Interviewer: A phenylalanine on one strand of our target, a GIY-YIG domain-containing protein, touches all three CDR loops of the starting nanobody. Numbering is sequential along each chain, not an antibody scheme.

Target: MDDDTVYYVYILETKVKKSGKIKYYTGYTSDLYKRLRQHKENRGAKFCRGKKIKLKYFETHFTRSEAMRRELEIKALTHAEKAKLISTFQNG

Starting binder: QLQLVESGGGLVQAGGSMRLSCAASGSISTSVMGWHRQAPGKQRELVAAIDNKGGIYDDSVKGRFTISRDNTKNTVYLQMNSLKVEDTAVYYCARISRGARSFDYWGQGTQVTVSS

Predicted starting complex, target first:
């Protein structure tokens, strides 16, 4: 049995319902399916609570360490830089 | 070299159903597989992706589309129910290879046309 854990670094678009303001949330997980359900059920990060959530980007890594490092890199990006990264996901 | 070949597209009336298949020339058991679509004049967008934990979906198709795979047949499926005219697009199968950061293999696409 192969242990082929995939580690995800992902970006959620969060939309504040009252103002419509878009902010990006960056996270990492070894189980993207479960983590997205937690976010949508308001059991994820406090940043996302009460907001409309949409997955806009993910990338994969072999190790937790690589994913954690990449998460920090993406968190340090500006809003515009995150939007540019998201566009690469949509264009292939 | 892994190849991905989509099939099952065609013409369907709104409200109908269609199942797309993606046959891979090699093992997909350790891959993240996805379906993307591109409508005329629009950017290609992720529709659904699947790993060994389950499927994730774009909000526009959640509840209507189901991604699945059969690792013994190296095949990924997209079951599309309650089709709408706005689902009209070329649908692409894609893979993230083990060790790759993003989708690195793409099929040629299959046309889905939903008529009113």
């Amino acid at each position: 049995m192969d242990d082929d854990t995939v580690y995800y670094v992902y970006i959620l678009e969060t939309k504040v319902k009252k103002s419509g303001k878009i902010k990006y949330y960056t996270g990492y997980t070894s189980d993207l399916y479960k983590r997205l359900r937690q976010h949508k059920e308001n059991r994820g990060a406090k940043f996302c609570r009460g907001k409309k959530i949409k997955l806009k980007y993910f990338e994969t890594h072999f190790t937790r360490s690589e994913a954690m490092r990449r998460e920090l890199e993406i968190k340090a990006l500006t809003h515009a830089e995150k939007a540019k990264l998201i566009s690469t996901f949509q264009n292939g | 070299q892994l190849q991905l070949v989509e099939s099952g597209g065609g013409l369907v009336q709104a409200g109908g159903s269609m199942r797309l298949s993606c046959a891979a020339s090699g093992s997909i058991s350790t891959s993240v597989m996805g379906w993307h679509r591109q409508a005329p004049g629009k950017q290609r967008e992720l529709v659904a992706a699947i790993d060994n934990k389950g499927g994730i979906y774009d909000d526009s198709v959640k509840g209507r589309f189901t991604i699945s795979r059969d690792n013994t047949k190296n095949t990924v499926y997209l079951q599309m129910n309650s089709l709408k005219v706005e689902d009209t697009a070329v649908y692409y199968c894609a893979r993230i290879s083990r060790g790759a950061r993003s989708f690195d293999y793409w099929g040629q696409g299959t046309q889905v046309t939903v008529s009113s």

What kind of evidence do we have?

Designer: Structures and outcomes alike are computed, not measured in an experiment.

Interviewer: The first trial makes the binder mutations G54E and I96T. G54 in CDR2 grazes target Y33, and I96 in CDR3 rests against target T60 and that phenylalanine, F58. How does the variant fare?

Designer: About equally in the predictions, so the start remains the incumbent, our best so far. E54 meets target Y33, while T96 hardly reaches the strand. A gain and a loss may cancel.

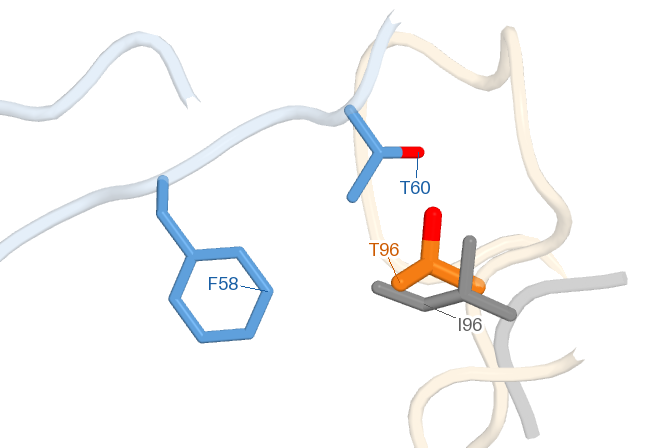
I96T beside target F58 and T60, with the old side chain gray, the new one orange and target residues blue. Only one of the repeated predictions is pictured each time, with dashes for its possible hydrogen bonds; only those that persist from model to model count as bonds in the text.

Interviewer: Next come I96R and R101K in CDR3. I96 touches target F58 and T60; R101 salt-bridges target E59 and hydrogen-bonds to T60 through its backbone. Is complex formation favoured?

Designer: It is predicted to be strongly disfavoured, with no reliable pose. A charge against target F58 may be costly, but there are no contacts to judge by.

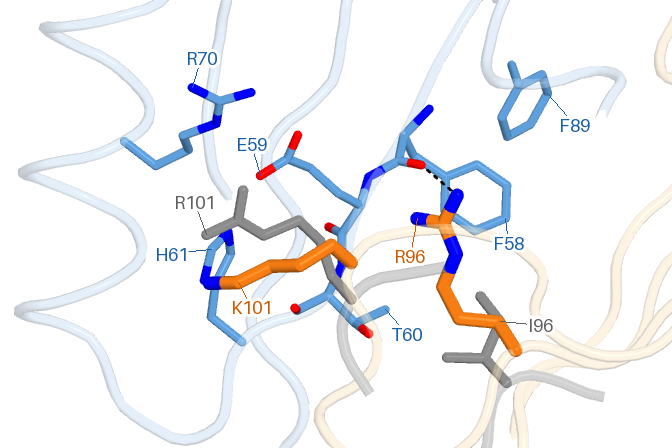
I96R and R101K with target F58, E59, T60 and R70.

Interviewer: In CDR2, D51 hydrogen-bonds to target Y8 and G55 brushes target Y33. What happens to affinity with D51L and G55P?

Designer: Predicted affinity rises, and both carry forward. L51 nestles against target Y8, L32 and F58, and P55 against Y33. This largely nonpolar patch probably prefers hydrocarbon to a carboxylate.

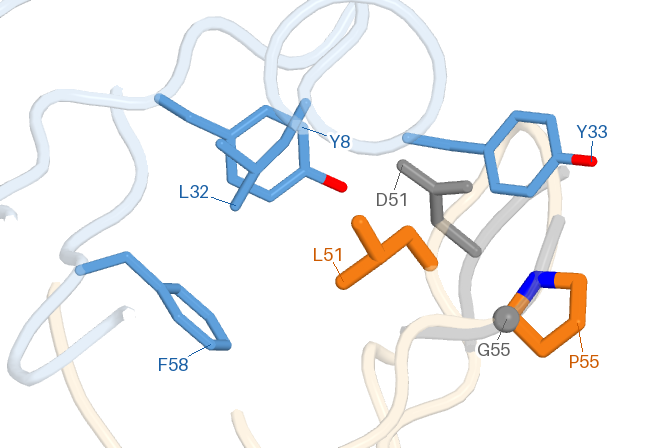
D51L and G55P with target Y8, L32, Y33 and F58.

Interviewer: L51N replaces that leucine, and R98Y replaces a CDR3 arginine salt-bridged to target D4. How is the favourability of binding affected?

Designer: It goes down sharply in the model. N51 hydrogen-bonds to target Y8, and Y98 lies against target V6 and F62. Losing the leucine's nonpolar contacts is a plausible cause.

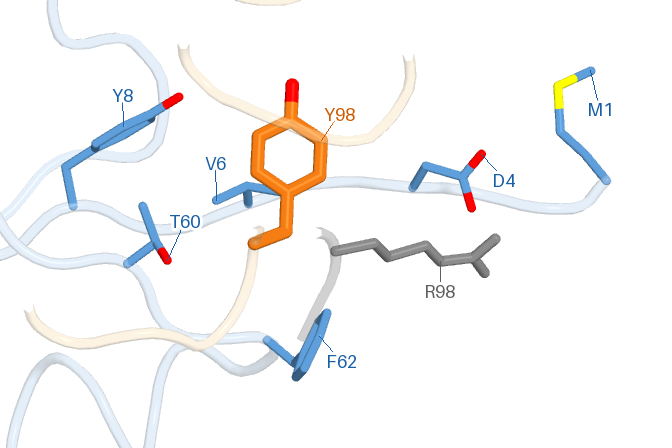
R98Y with target D4, V6 and F62.

Interviewer: Now R98Y comes with P55S, changing the residues that meet target D4 and Y33. Does this variant lose affinity?

Designer: No, it gains predicted affinity and becomes the incumbent. S55 only skims target Y33, but Y98 covers target V6 and F62, and the binder backbone at 97, 99 and 100 gains hydrogen bonds to target T60, though R101 loses one. Tyrosine may seat the loop better, which points to L51N as the previous trial's problem.

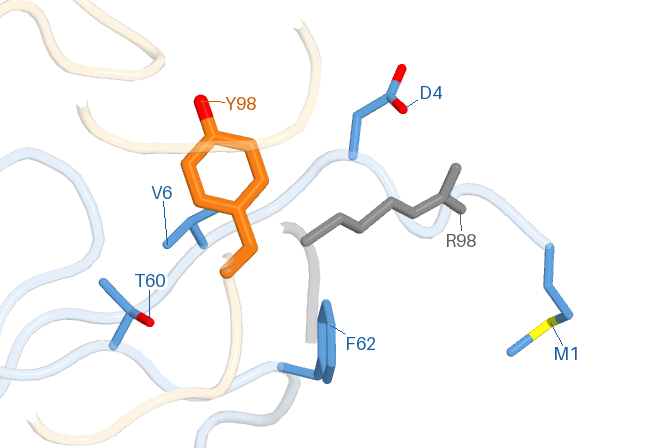
R98Y with target D4, V6, T60 and F62.

Interviewer: Binder Y57 has no steady contact, while G99 has that backbone bond to target T60. Is the Y57I, G99S variant a stronger binder?

Designer: No, it is predicted to be weaker. Neither new residue holds a contact, and binder S97 also loses target T60. The loop may need glycine's flexibility.

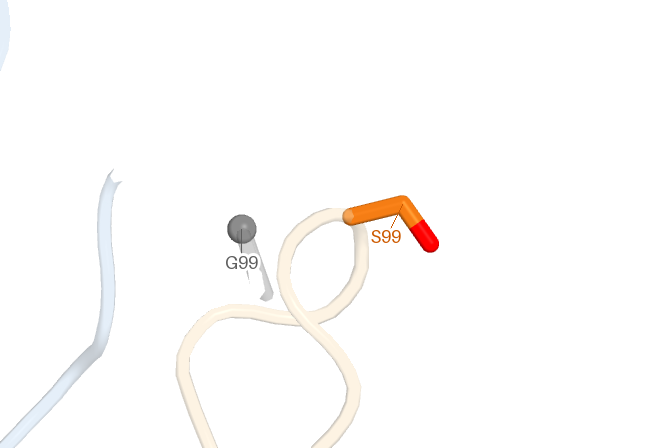
G99S, with the old binder laid onto the new pose and no target residue near enough to draw.

Interviewer: Binder N52 touches target V6 and hydrogen-bonds to Y8; binder Y98 covers target V6 and F62. How do N52M and Y98W fare?

Designer: Worse, by prediction. Both keep those neighbours, but M52 bonds to target Y8 through its backbone instead, and CDR3's newer bonds to target T60 vanish. The bigger ring may shift the loop.

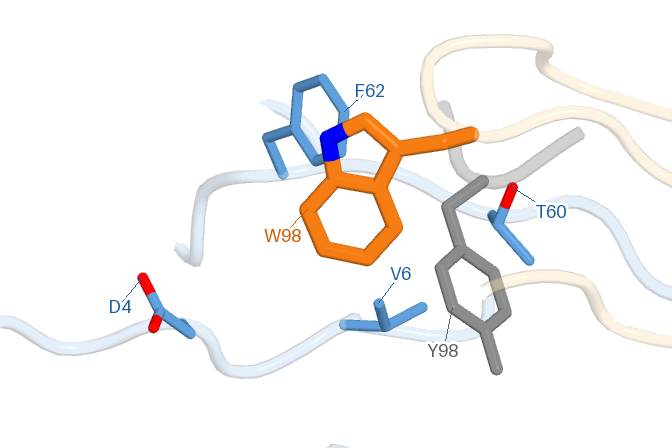
Y98W with target V6, T60 and F62.

Interviewer: T30 in CDR1 has no stable partner, and S97 in CDR3 bonds to target T60 through its backbone. Do T30R and S97A favour complex formation?

Designer: They do in the model, and both join the incumbent. R30 salt-bridges target D4, and binder N52 gains a bond to D4's backbone, while A97 scarcely reaches target T60. A positive charge probably suits the target's acidic N-terminus.

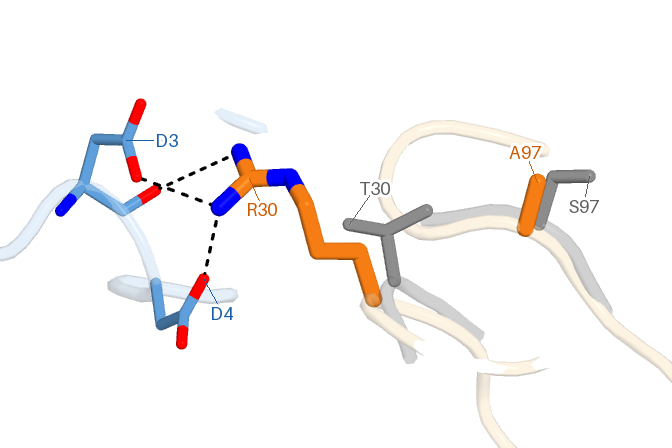
T30R and S97A with target D3 and D4.

Interviewer: Binder N52 now engages target D4, V6 and Y8, and G99 still bonds to target T60. What happens to affinity with N52W and G99Y?

Designer: Computed affinity falls steeply. W52 lacks the side-chain bonds to target D4 and Y8, and Y99 trades target T60 for F62. Bulk seems a poor substitute for those hydrogen bonds.

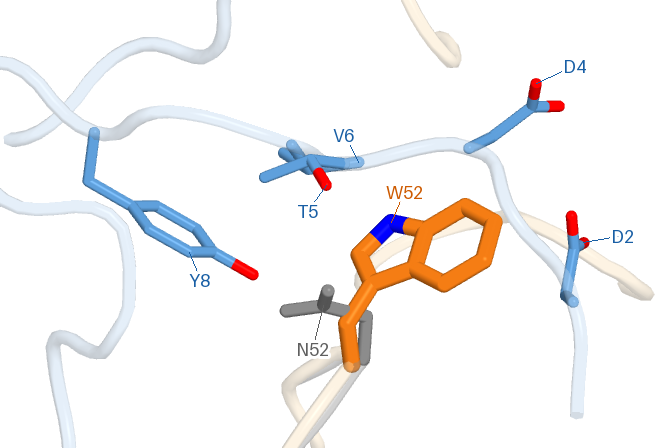
N52W with target D4, V6 and Y8.

Interviewer: R30T and Y98R restore starting residues, replacing the arginine paired with target D4 and the tyrosine on target D4, V6 and F62. How does the favourability of binding change?

Designer: It is predicted to go down. T30 has no steady partner. R98 reaches target D3 and F62, but binder G99 and A100 lose bonds to target T60. Either reversal could contribute.

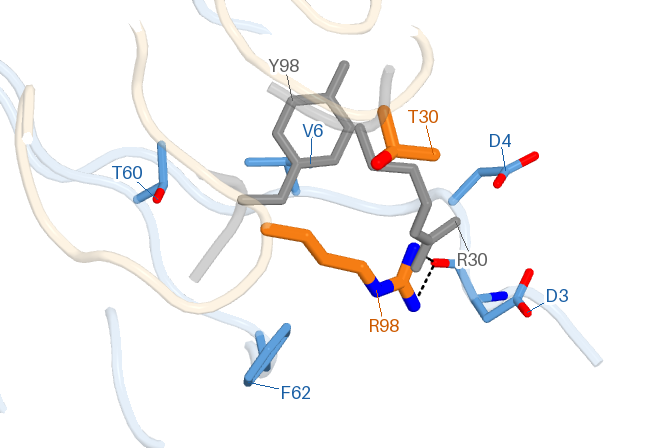
R30T and Y98R with target D3, D4, V6 and F62.

Interviewer: What about S55G with Y98R, changing the serine that skims target Y33 and the same tyrosine? Is affinity lost?

Designer: Yes, a large loss is predicted. G55 still only skims target Y33, while R98 keeps just target F62, and the same T60 bonds disappear. Arginine apparently supports the loop less well.

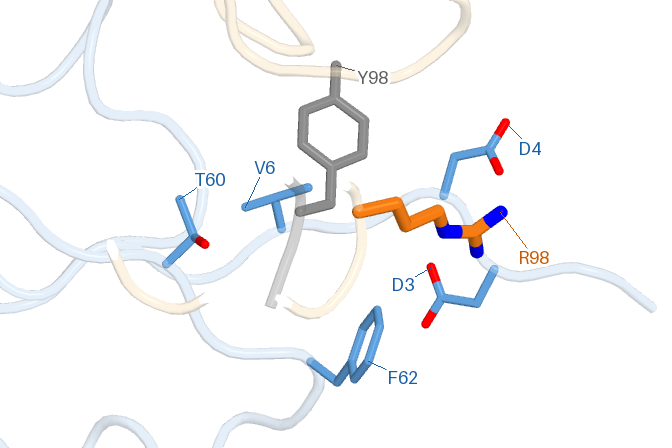
Y98R with target D4, V6, T60 and F62.

Interviewer: And with S55P and Y98R at those same two positions, is the binder stronger than the incumbent?

Designer: No, far weaker in the model. P55 regains target Y33 and R98 reaches target D3 and F62, yet those T60 bonds go again. The recurring loss suggests that the tyrosine matters more than touching Y33.

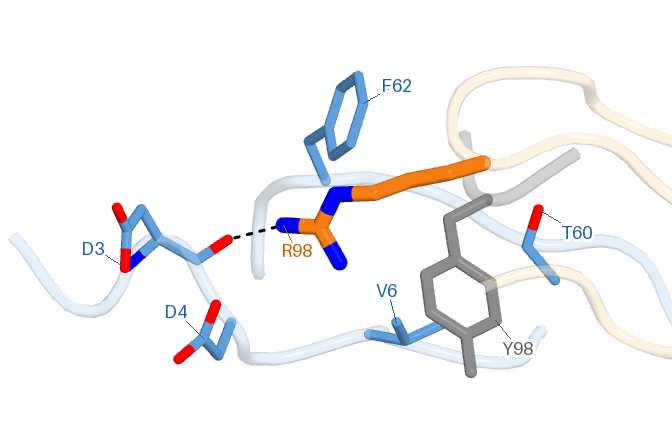
Y98R with target D3, T60 and F62.

Interviewer: R30K alters the partner of target D4, and Y98H the ring on target D4, V6 and F62. How does this pair fare?

Designer: It is predicted to fare worse. K30 keeps the salt bridge, but H98 touches only target F62, and bonds to T60 are lost. Histidine may be too small or polar to span the patch.

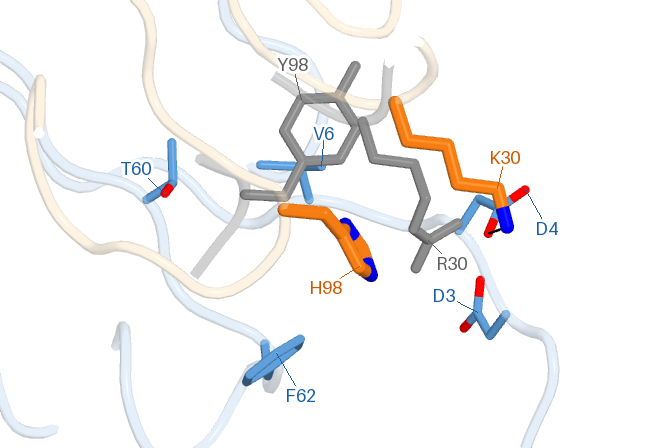
R30K and Y98H with target D4, V6 and F62.

Interviewer: Binder D58 salt-bridges target K54, and G99 bonds to target T60. Is complex formation favoured by D58L and G99D?

Designer: Disfavoured, the model says. L58 has no lasting contact, and binder E45 also loses target K54. D99 touches target F62 instead of bonding to T60. The broken charge pairs and the lost glycine may both matter.

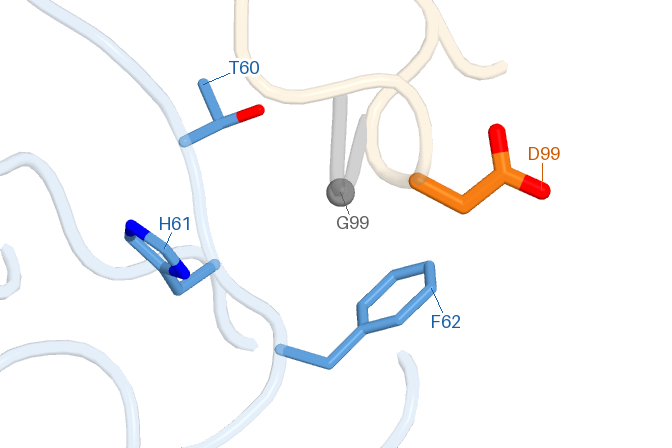
G99D with target T60, H61 and F62.

Interviewer: Binder K53 leans on target D31, and Y98 on target D4, V6 and F62. What happens to affinity with K53N and Y98L?

Designer: Predicted affinity falls. N53 merely brushes target S30 and D31, and L98 keeps target V6 and F62 but not D4. Both may be too short to reach their acidic neighbours properly.

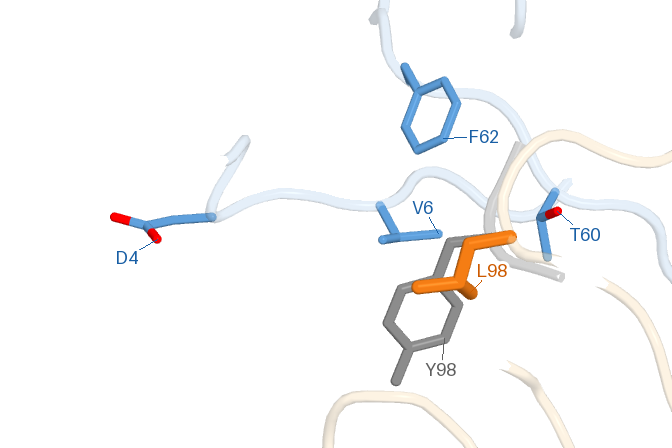
Y98L with target D4, V6 and F62.

Interviewer: L51I changes the leucine now against target Y8, L32 and Y33, and Y98V changes that same tyrosine. How is the favourability of binding affected?

Designer: It goes down in the prediction. I51 keeps the same partners, while V98 holds target V6 and F62 but misses D4. Shorter reach is a likely cause, though isoleucine's branching could contribute.

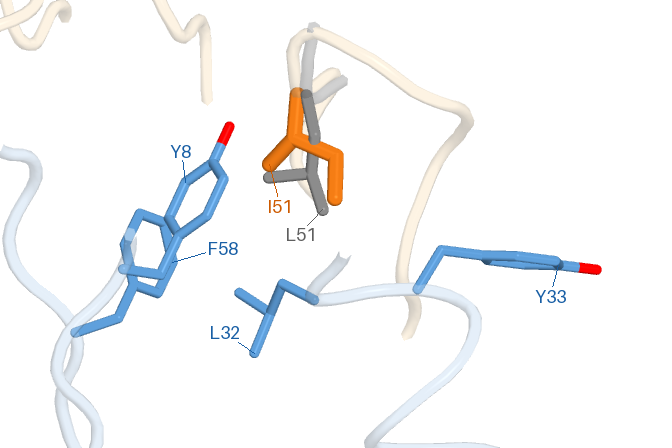
L51I with target Y8, L32, Y33 and F58.

Interviewer: V32 in CDR1 sits on target F58, and binder S55 grazes target Y33. Does the V32M, S55N variant lose affinity?

Designer: Yes, modelled affinity is lost. N55 stays marginal, M32 meets target Y8 and T60 instead of F58, and CDR2 loses contacts with target V6, D31 and Y33. Methionine may crowd the neighbouring loop.

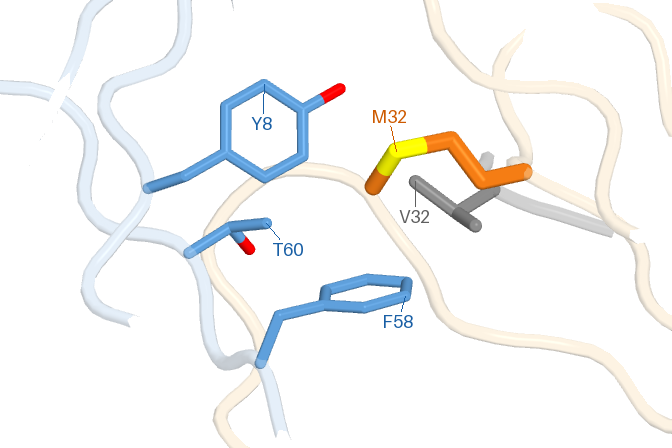
V32M with target Y8, F58 and T60.

Interviewer: G54M and G99V replace one glycine grazing target Y33 and another bonded to target T60. Is this a stronger binder?

Designer: No, it is predicted to be much weaker, and no trustworthy pose emerges to explain why. Branched valine may forbid a backbone shape that glycine allows.

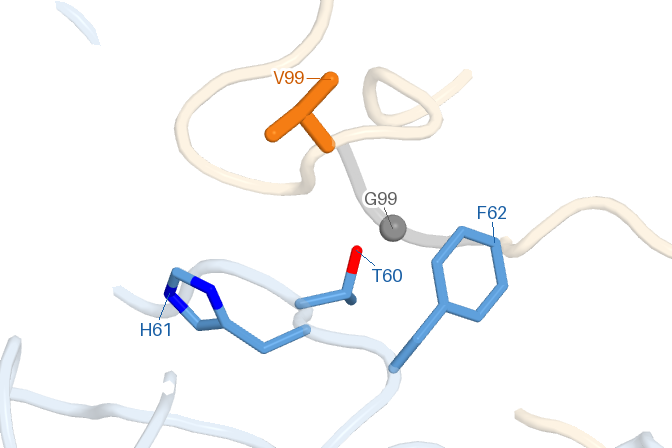
G99V with target T60, H61 and F62, the variant laid onto the earlier design's pose.

Interviewer: Which design is best overall?

Designer: The one carrying T30R, D51L, G55S, S97A and R98Y. It has a confidently modelled interface and is predicted to bind far better than the start.

Final binder: QLQLVESGGGLVQAGGSMRLSCAASGSISRSVMGWHRQAPGKQRELVAAILNKGSIYDDSVKGRFTISRDNTKNTVYLQMNSLKVEDTAVYYCARIAYGARSFDYWGQGTQVTVSS

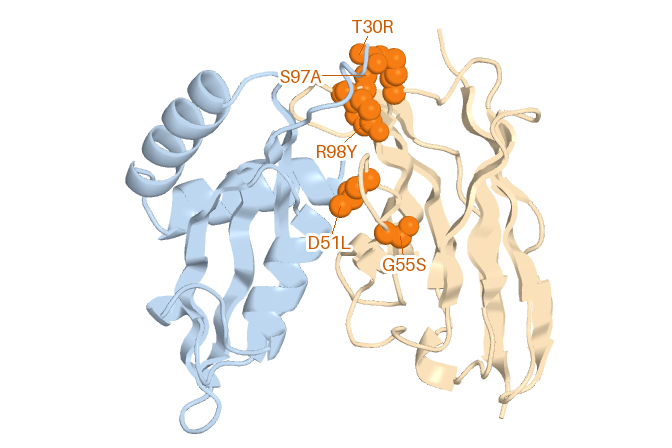
The final complex, with the target pale blue, the binder pale orange and side chains that differ from the start as orange spheres.

Interviewer: So what does this target want from a binder?

Designer: The mutations come in pairs, so individual preferences are inferences. The predictions favour a nonpolar centre, with binder V32 and I96 on target F58, and leucine at 51 against target Y8, L32 and Y33. They favour tyrosine at 98, spanning target D4, V6 and F62, and glycine at 99, where the CDR3 backbone bonds to target T60.

Around that centre, they favour a hydrogen-bonding asparagine at 52 and complementary charges: binder R30 for target D4, and binder E45 and D58 for target K54. They argue against a polar residue at 51, added bulk at 32 or 52, any side chain tried at 99, and exchanging the tyrosine at 98, even for another ring.